# Nanobody design against the pyruvate dehydrogenase E2 component

The target is the pyruvate dehydrogenase E2 component (dihydrolipoamide acetyltransferase) from Phyllobacterium.

Target sequence: MHQLGAIEMGEKAGAPVVFLHGFGGTAASWHPVQTTISEKHTTIAFDLPGHGASLDYSDAVTARHFAQAVIDDIGGRNIQKVHLVGHSMGGATAALIAAFAPEKVSSLTLLAPGGFGPDINGRLLQHYADAREYDDLKMALEGMFGWRHPVPEDMIRRDAELHRKPGQIERLDAILVRMMKDGLQGTIPKEFLEAFTMPVTVAWGRLDNVLPLYQSEGLPSSFAVHRFDGAGHMLIEEIPDEVISLILATVGAG

Starting nanobody, numbered sequentially along the chain: QVKLQESGGGLVQPGGSLRLSCASSVPISRFLVLGWYRQAPGKQRELVAGIMSSGATVYADSVKGRFTISRDDAKNTVFLQMNSLTTEDTAVYYCNAHRFNFFGDDQYWGQGTQVTVSS

Predicted structure:
Amino acid sequence: MHQLGAIEMGEKAGAPVVFLHGFGGTAASWHPVQTTISEKHTTIAFDLPGHGASLDYSDAVTARHFAQAVIDDIGGRNIQKVHLVGHSMGGATAALIAAFAPEKVSSLTLLAPGGFGPDINGRLLQHYADAREYDDLKMALEGMFGWRHPVPEDMIRRDAELHRKPGQIERLDAILVRMMKDGLQGTIPKEFLEAFTMPVTVAWGRLDNVLPLYQSEGLPSSFAVHRFDGAGHMLIEEIPDEVISLILATVGAG
Amino acid sequence: QVKLQESGGGLVQPGGSLRLSCASSVPISRFLVLGWYRQAPGKQRELVAGIMSSGATVYADSVKGRFTISRDDAKNTVFLQMNSLTTEDTAVYYCNAHRFNFFGDDQYWGQGTQVTVSS
Repeated sequence: MHQLGAIEMGEKAGAPVVFLHGFGGTAASWHPVQTTISEKHTTIAFDLPGHGASLDYSDAVTARHFAQAVIDDIGGRNIQKVHLVGHSMGGATAALIAAFAPEKVSSLTLLAPGGFGPDINGRLLQHYADAREYDDLKMALEGMFGWRHPVPEDMIRRDAELHRKPGQIERLDAILVRMMKDGLQGTIPKEFLEAFTMPVTVAWGRLDNVLPLYQSEGLPSSFAVHRFDGAGHMLIEEIPDEVISLILATVGAG
Repeated sequence: QVKLQESGGGLVQPGGSLRLSCASSVPISRFLVLGWYRQAPGKQRELVAGIMSSGATVYADSVKGRFTISRDDAKNTVFLQMNSLTTEDTAVYYCNAHRFNFFGDDQYWGQGTQVTVSS
């Protein structure tokens, strides 16, 4: 099987820290976080199927397919255990890996993860997926941010370049169609999360306009749950220092 | 296309035992979670026990220590061993399987099997 696109940093002993981006992202989305974490850990940020360098990896369009692709890639590298960090769609993917293969997961950091409740702002995601011009893309991204940080100019340019890559918008549309049924996302019943034994941290922005804050409620008491005033959905860009601190604490507990 | 078939229900005295079985028409290794739910007359359906593909289990508080969920992947079957039964365990018991694609709904239900606990 072909390897997923990836950005690797650091050469340290111990379990690597693996980063999984959200809808419309790439491995490069993690750069400000990955560079700091790589000072102490081996890190791998993947391009999930249908994104970036993994655009033609497979026909995969669901988080379960993404989870299997990551498991296969890690196995192909002879890596036995990893720390997982997932944002949004990548959070749903990370949670599924921990559910299917808990023996491979040393710790789990979930940033505004998908699948923790039925509500999802499909209209905003569709607007983002279809944006072809700078101004439309900027407007869609602004809808995903809170008040802690403006949308970075280089993020808008990077996403515009991504959307110009032949086939990229079509794959985003295919994923989005499969992501929802009747305007709702699929969910994991929260009582099954009680079976997770690895350290788990969940973070949410209180102004999240993509996945509403209430989805952070009702989680196992063993999970460390953090809710950030002023932050929206795009935690990596909005609160990178806080994200780094949460990752290091969670990795240290595993 | 996925079919779940329950069996093993019936009438039993308080303090007795029953073993429920749920046979799947497809390999059960393909599901993230398999479980048993129950519904008593006039009540909402509730989770009784679940088993994840990892082997990890969850139980409702009302059945902990009395019920045991297990799976046999070679036989594509999930079991619920029910001990120390009381009249409050009387319900229709449903087998449930979830693939959990998170962004799609792949949930399947059996038709149910009646369990009646009475003297």

All structures and outcomes here are computed predictions, and none comes from an experiment.

## Step 1: serine in place of Leu32

This CDR1 replacement makes the nanobody much less likely to bind, by the model. Leu32 rests against target Ala99 and Phe100, whereas the serine variant cannot be placed reliably. A small polar side chain probably leaves this hydrophobic patch poorly covered. Leucine stays.

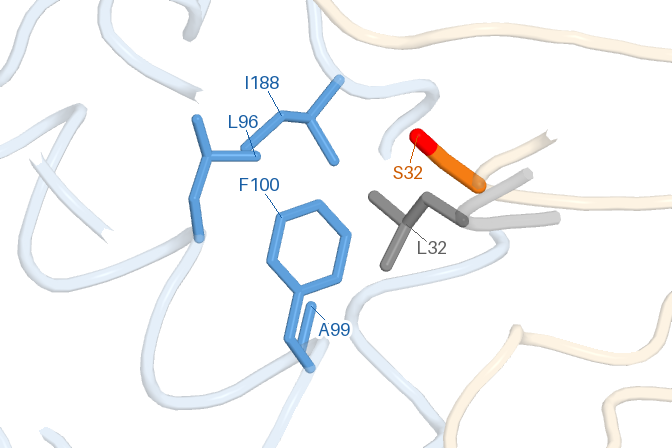
Serine in place of Leu32 near target Ala99 and Phe100, with the old side chain gray, the new one orange and target residues blue. Throughout, dashed lines are the polar contacts of just the one model drawn; a bond that most other predictions lack is treated as absent in the text.

## Step 2: aspartate in place of Asn101

Predicted affinity increases, and this CDR3 replacement enters the working design. Asn101 lies against target Arg64; aspartate keeps that contact and adds target Thr62. Its negative charge may suit the arginine, although no salt bridge appears.

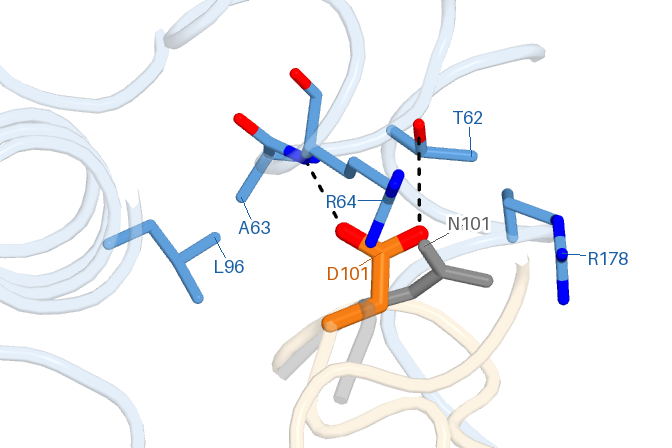
Aspartate in place of Asn101, with target Thr62, Ala63 and Arg64.

## Step 3: alanine in place of Val33, serine in place of Ala56

With this pair the model finds binding more likely, so both are kept. Ala33 meets target Phe192 as valine does, and Ser56, like alanine, only grazes target Ala195. Elsewhere, binder Val58 gains target Glu194 and Ala195, and binder Arg99 forms a backbone hydrogen bond to target Arg64. The interface may settle more closely, but neither replacement can be credited alone.

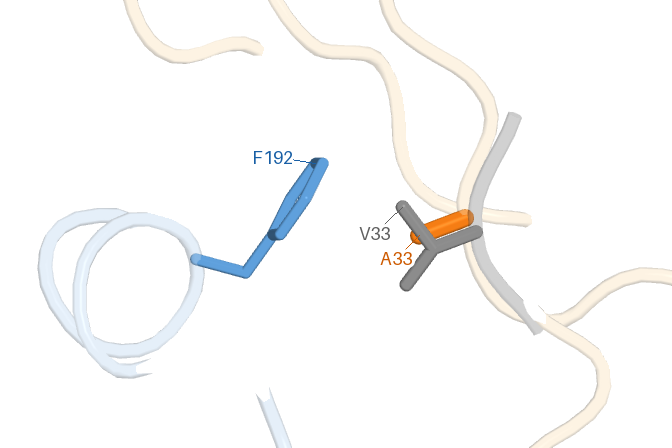
Alanine in place of Val33, beside target Phe192.

## Step 4: phenylalanine in place of Leu32, threonine in place of Val58 and Gly104

Predicted affinity decreases sharply, and all three are discarded. Phe32 adds target Leu96 and Ile188 to leucine's contacts, but Thr58 loses target Glu194 and Ala195, retaining only Phe192. Position 104 stays marginal. Binder Asp101 gains hydrogen bonds to the target backbone while binder Arg99 loses its bond to target Arg64. These mixed changes single out no cause.

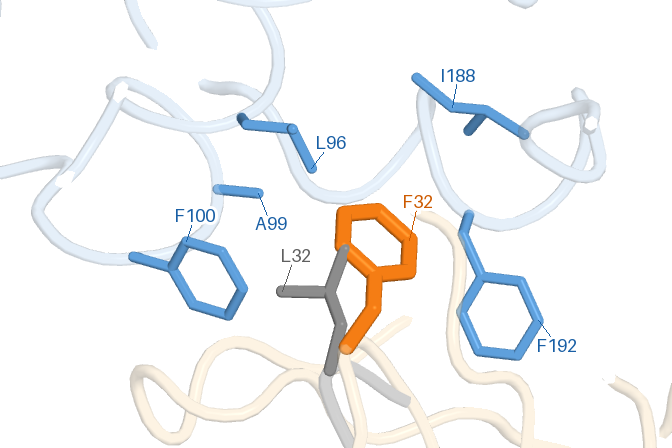
Phenylalanine in place of Leu32, among target Leu96, Ala99, Phe100 and Ile188.

## Step 5: tryptophan in place of Ala33, arginine in place of Val58

By the model, binding becomes far less likely. Both original residues touch target Phe192, and Val58 also reaches target Glu194 and Ala195; the variant finds no dependable arrangement. Either bulky side chain may crowd the space around that ring. The working design stands.

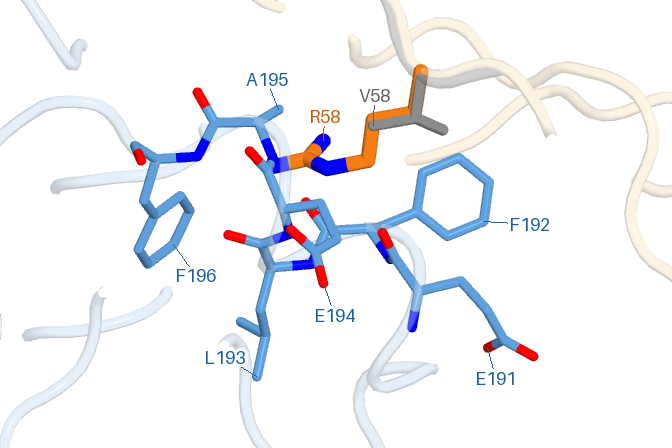
Arginine in place of Val58, overlaid on the earlier design's pose near target Phe192, Glu194 and Ala195.

## Step 6: glycine in place of Ser53, proline in place of Phe100

A large decrease in predicted affinity rules out this pair. Binder Phe100 lies across target Thr187, Ile188 and Pro189, whereas proline merely brushes target Arg64 and Leu96. Gly53 gives up a faint contact with target Phe100, and binder Arg30 and Arg99 lose their backbone hydrogen bonds to target Arg64. Removing the aromatic ring and constraining CDR3 is a plausible cause, though it is not tested separately.

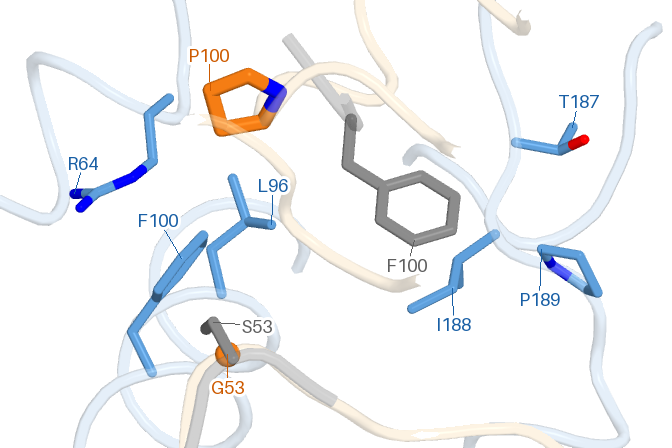
Proline in place of Phe100 and glycine in place of Ser53, with target Phe100, Thr187, Ile188 and Pro189.

## Step 7: threonine in place of Val58

On its own, this CDR2 replacement decreases predicted affinity, so valine remains. Threonine keeps target Phe192 and Ala195 but loses Glu194. The side chains are similar in shape, which suggests that trading a methyl for a hydroxyl weakens packing in this version of the interface.

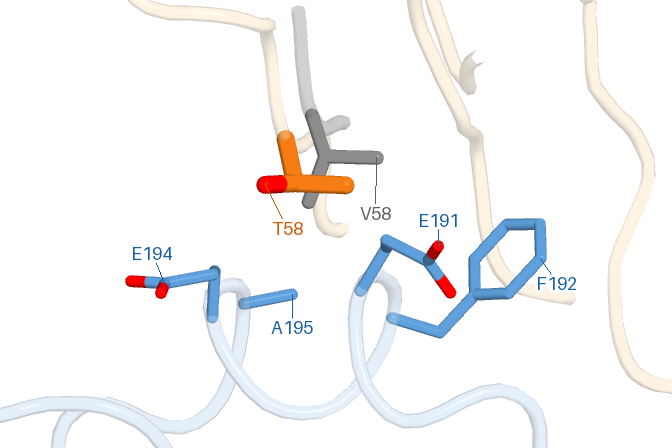
Threonine in place of Val58, beside target Phe192, Glu194 and Ala195.

## Step 8: aspartate in place of Ser54, asparagine in place of Phe100, arginine in place of Phe102

The model makes this variant much less likely to bind, and it is dropped. Beforehand, Ser54 touches target Pro102, binder Phe100 covers target Thr187 through Pro189, and Phe102 meets target Ala63, Ala92, Gly114 and Gly115. Afterward, no convincing complex forms. Polar and charged groups probably suit these largely nonpolar surfaces poorly, but their separate effects are unknown.

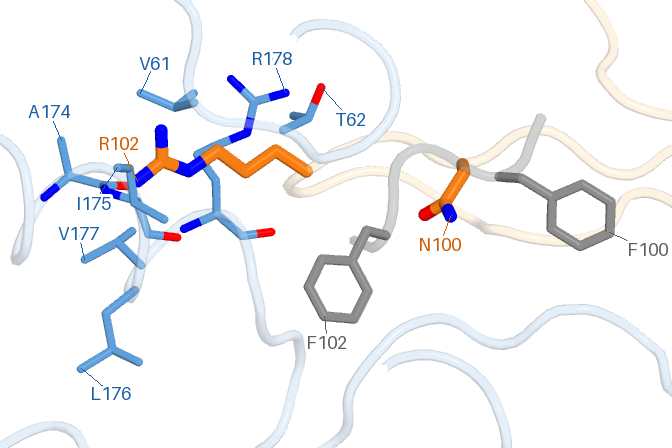
Arginine in place of Phe102 and asparagine in place of Phe100, overlaid on the earlier design's pose with target Val61, Thr62 and Ala174 through Arg178.

## Step 9: phenylalanine in place of Leu32, leucine in place of Met52, glycine in place of Ser54

Together these increase predicted affinity and are carried forward. Phe32 keeps target Ala99 and trades target Phe100 for Leu96 and Ile188. Leu52 retains methionine's contacts with target Ala99 and Phe192, adding Ala195 and Phe196. Gly54 exchanges contact with target Pro102 for a hydrogen bond between its backbone and that of target Ala99. Fuller hydrophobic packing and a closer CDR2 may both help. Phe32 also appears in step 4, so it guarantees no gain.

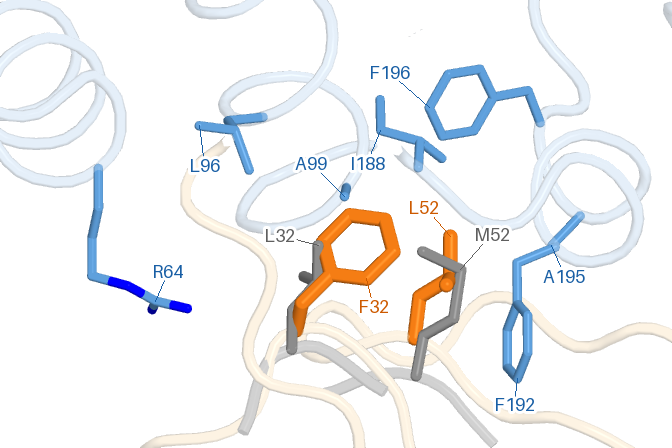
Phenylalanine in place of Leu32 and leucine in place of Met52, among target Leu96, Ala99, Ile188, Phe192 and Phe196.

## Step 10: threonine in place of Val58, glycine in place of Phe102

Binding is more likely, by the model, and both join the working design. Thr58 touches target Glu194 and Ala195, just as valine does. Phe102 contacts target Ala63, Met89, Ala92 and Met179, with a backbone hydrogen bond to Gly186; glycine only skims Ala63. The contacts do not explain the gain. Given step 7, either glycine outweighs a cost of threonine or the altered CDR2 now suits threonine.

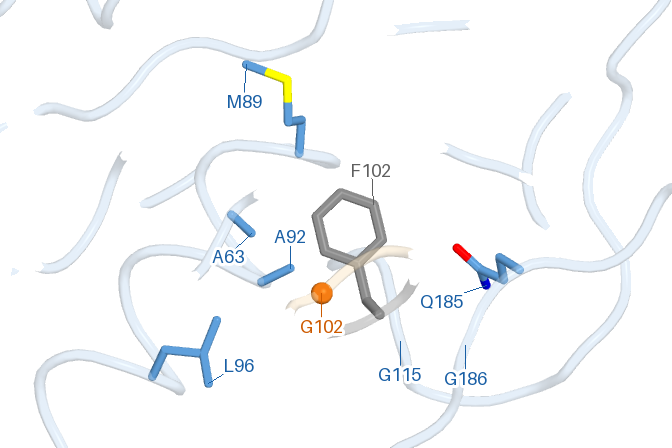
Glycine in place of Phe102, with target Ala63, Met89, Ala92 and Gly186.

## Step 11: isoleucine in place of Thr58

Predicted affinity decreases, and threonine is retained. Both side chains sit against target Glu194 and Ala195, so the contacts offer no clear reason. Isoleucine may simply be too large for this spot.

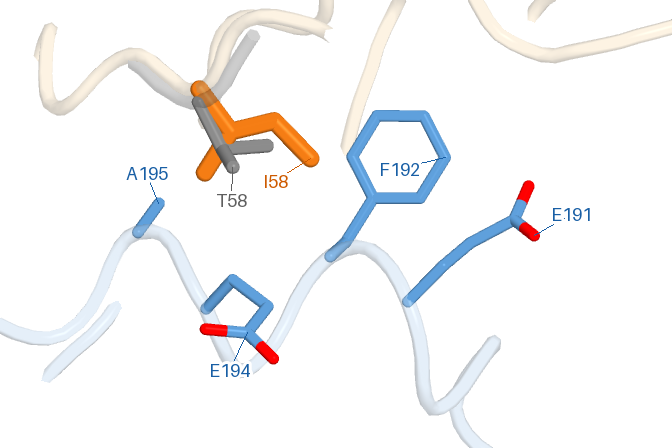
Isoleucine in place of Thr58, near target Glu194 and Ala195.

## Step 12: asparagine in place of Gly54, valine in place of Thr58

Here predicted affinity decreases steeply, and neither is kept. Asn54 still bonds to the backbone of target Ala99 and adds target Phe100, while position 58 shifts from target Glu194 and Ala195 to Phe192. Binder Tyr37 loses its hydrogen bond to target Glu191, and binder Leu47 and Leu52 lose target Phe192 and Ala99, respectively. The pair seems to unsettle both CDR2 and the framework contacts.

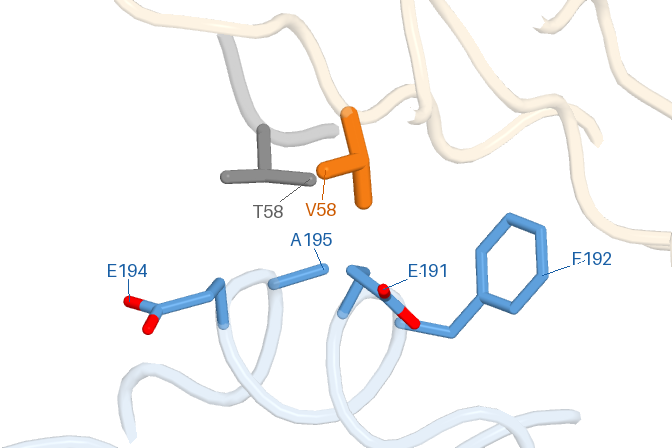
Valine in place of Thr58, with target Glu191, Phe192, Glu194 and Ala195.

## Step 13: glycine in place of Ser53, asparagine in place of His98

This variant is more likely to bind, by the model, and becomes the working design. Gly53 loosens serine's contact with target Phe100, and Asn98 keeps target Pro189 but releases Phe192. Binder Ser29 and Arg30 lose backbone hydrogen bonds to target Arg64, while binder Asp105 gains a salt bridge with target Lys181, which may compensate. That Gly53 is tolerated here points toward proline as the problem in step 6.

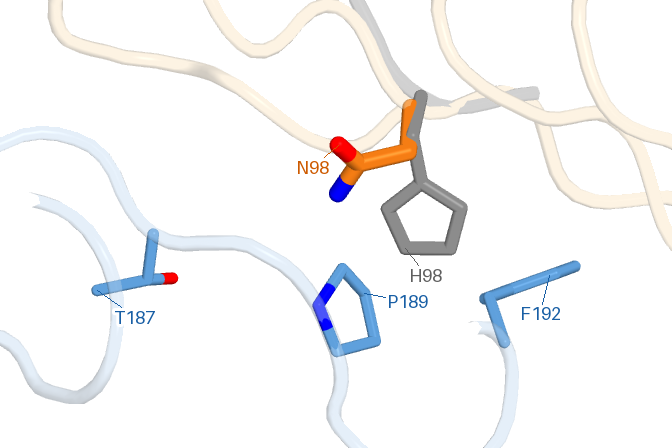
Asparagine in place of His98, beside target Thr187, Pro189 and Phe192.

## Step 14: alanine in place of Gly102, leucine in place of Phe103

Predicted affinity is essentially unchanged, so the pair is not adopted. Position 102 remains on the fringe of target Arg178, Met179 and Gly186, and Leu103 leans on target Arg178 as phenylalanine does. An aromatic ring appears unnecessary there.

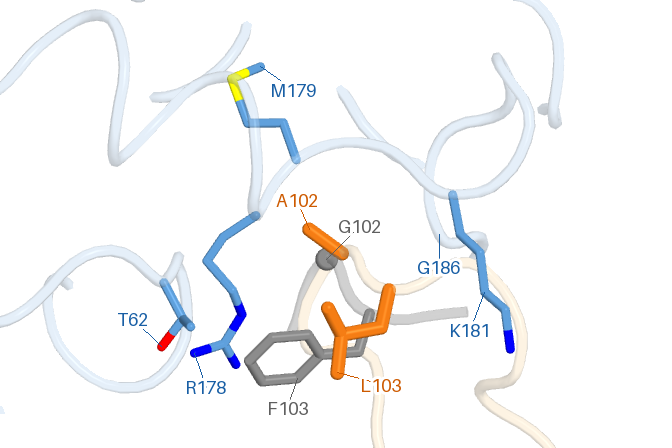
Alanine in place of Gly102 and leucine in place of Phe103, near target Arg178, Met179 and Gly186.

## The resulting design and what the target favors

The best design comes from step 13. By the model, it is far more likely to bind than the starting nanobody, and its interface is predicted with confidence.

Final sequence: QVKLQESGGGLVQPGGSLRLSCASSVPISRFFALGWYRQAPGKQRELVAGILGGGSTTYADSVKGRFTISRDDAKNTVFLQMNSLTTEDTAVYYCNANRFDGFGDDQYWGQGTQVTVSS

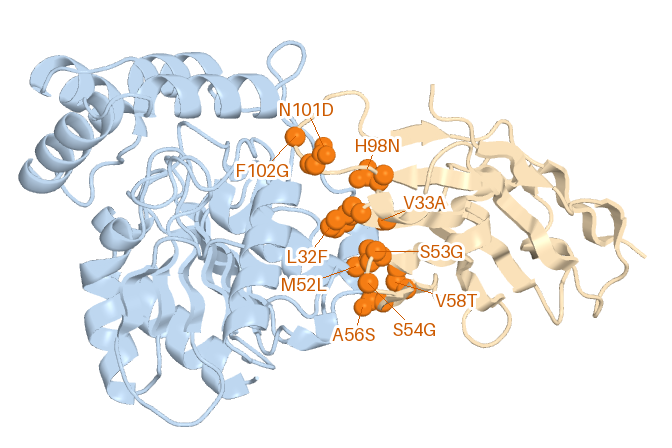
The whole final complex, with the target pale blue, the binder pale orange and side chains that differ from the start as orange spheres.

The predictions favor hydrophobic coverage of target Leu96, Ala99, Ile188 and Phe192, supplied by binder Phe32, Leu52 and Phe100 with framework Tyr37 and Leu47. Compact binder residues fit around this core: alanine at 33, glycine at 54 for its backbone bond to target Ala99, and threonine or valine at 58, depending on the neighbors. Polar links run from binder Tyr37, Asp105 and Asp106 to target Glu191, Lys181 and the Thr187 backbone, respectively. In CDR3, aspartate is favored over asparagine at 101, while 102 can be small.

The predictions argue against serine at binder position 32 and isoleucine at 58. On evidence from combined replacements only, they also discourage bulky residues at 33 and 58, aspartate or asparagine at 54, and loss of the aromatic ring at 100.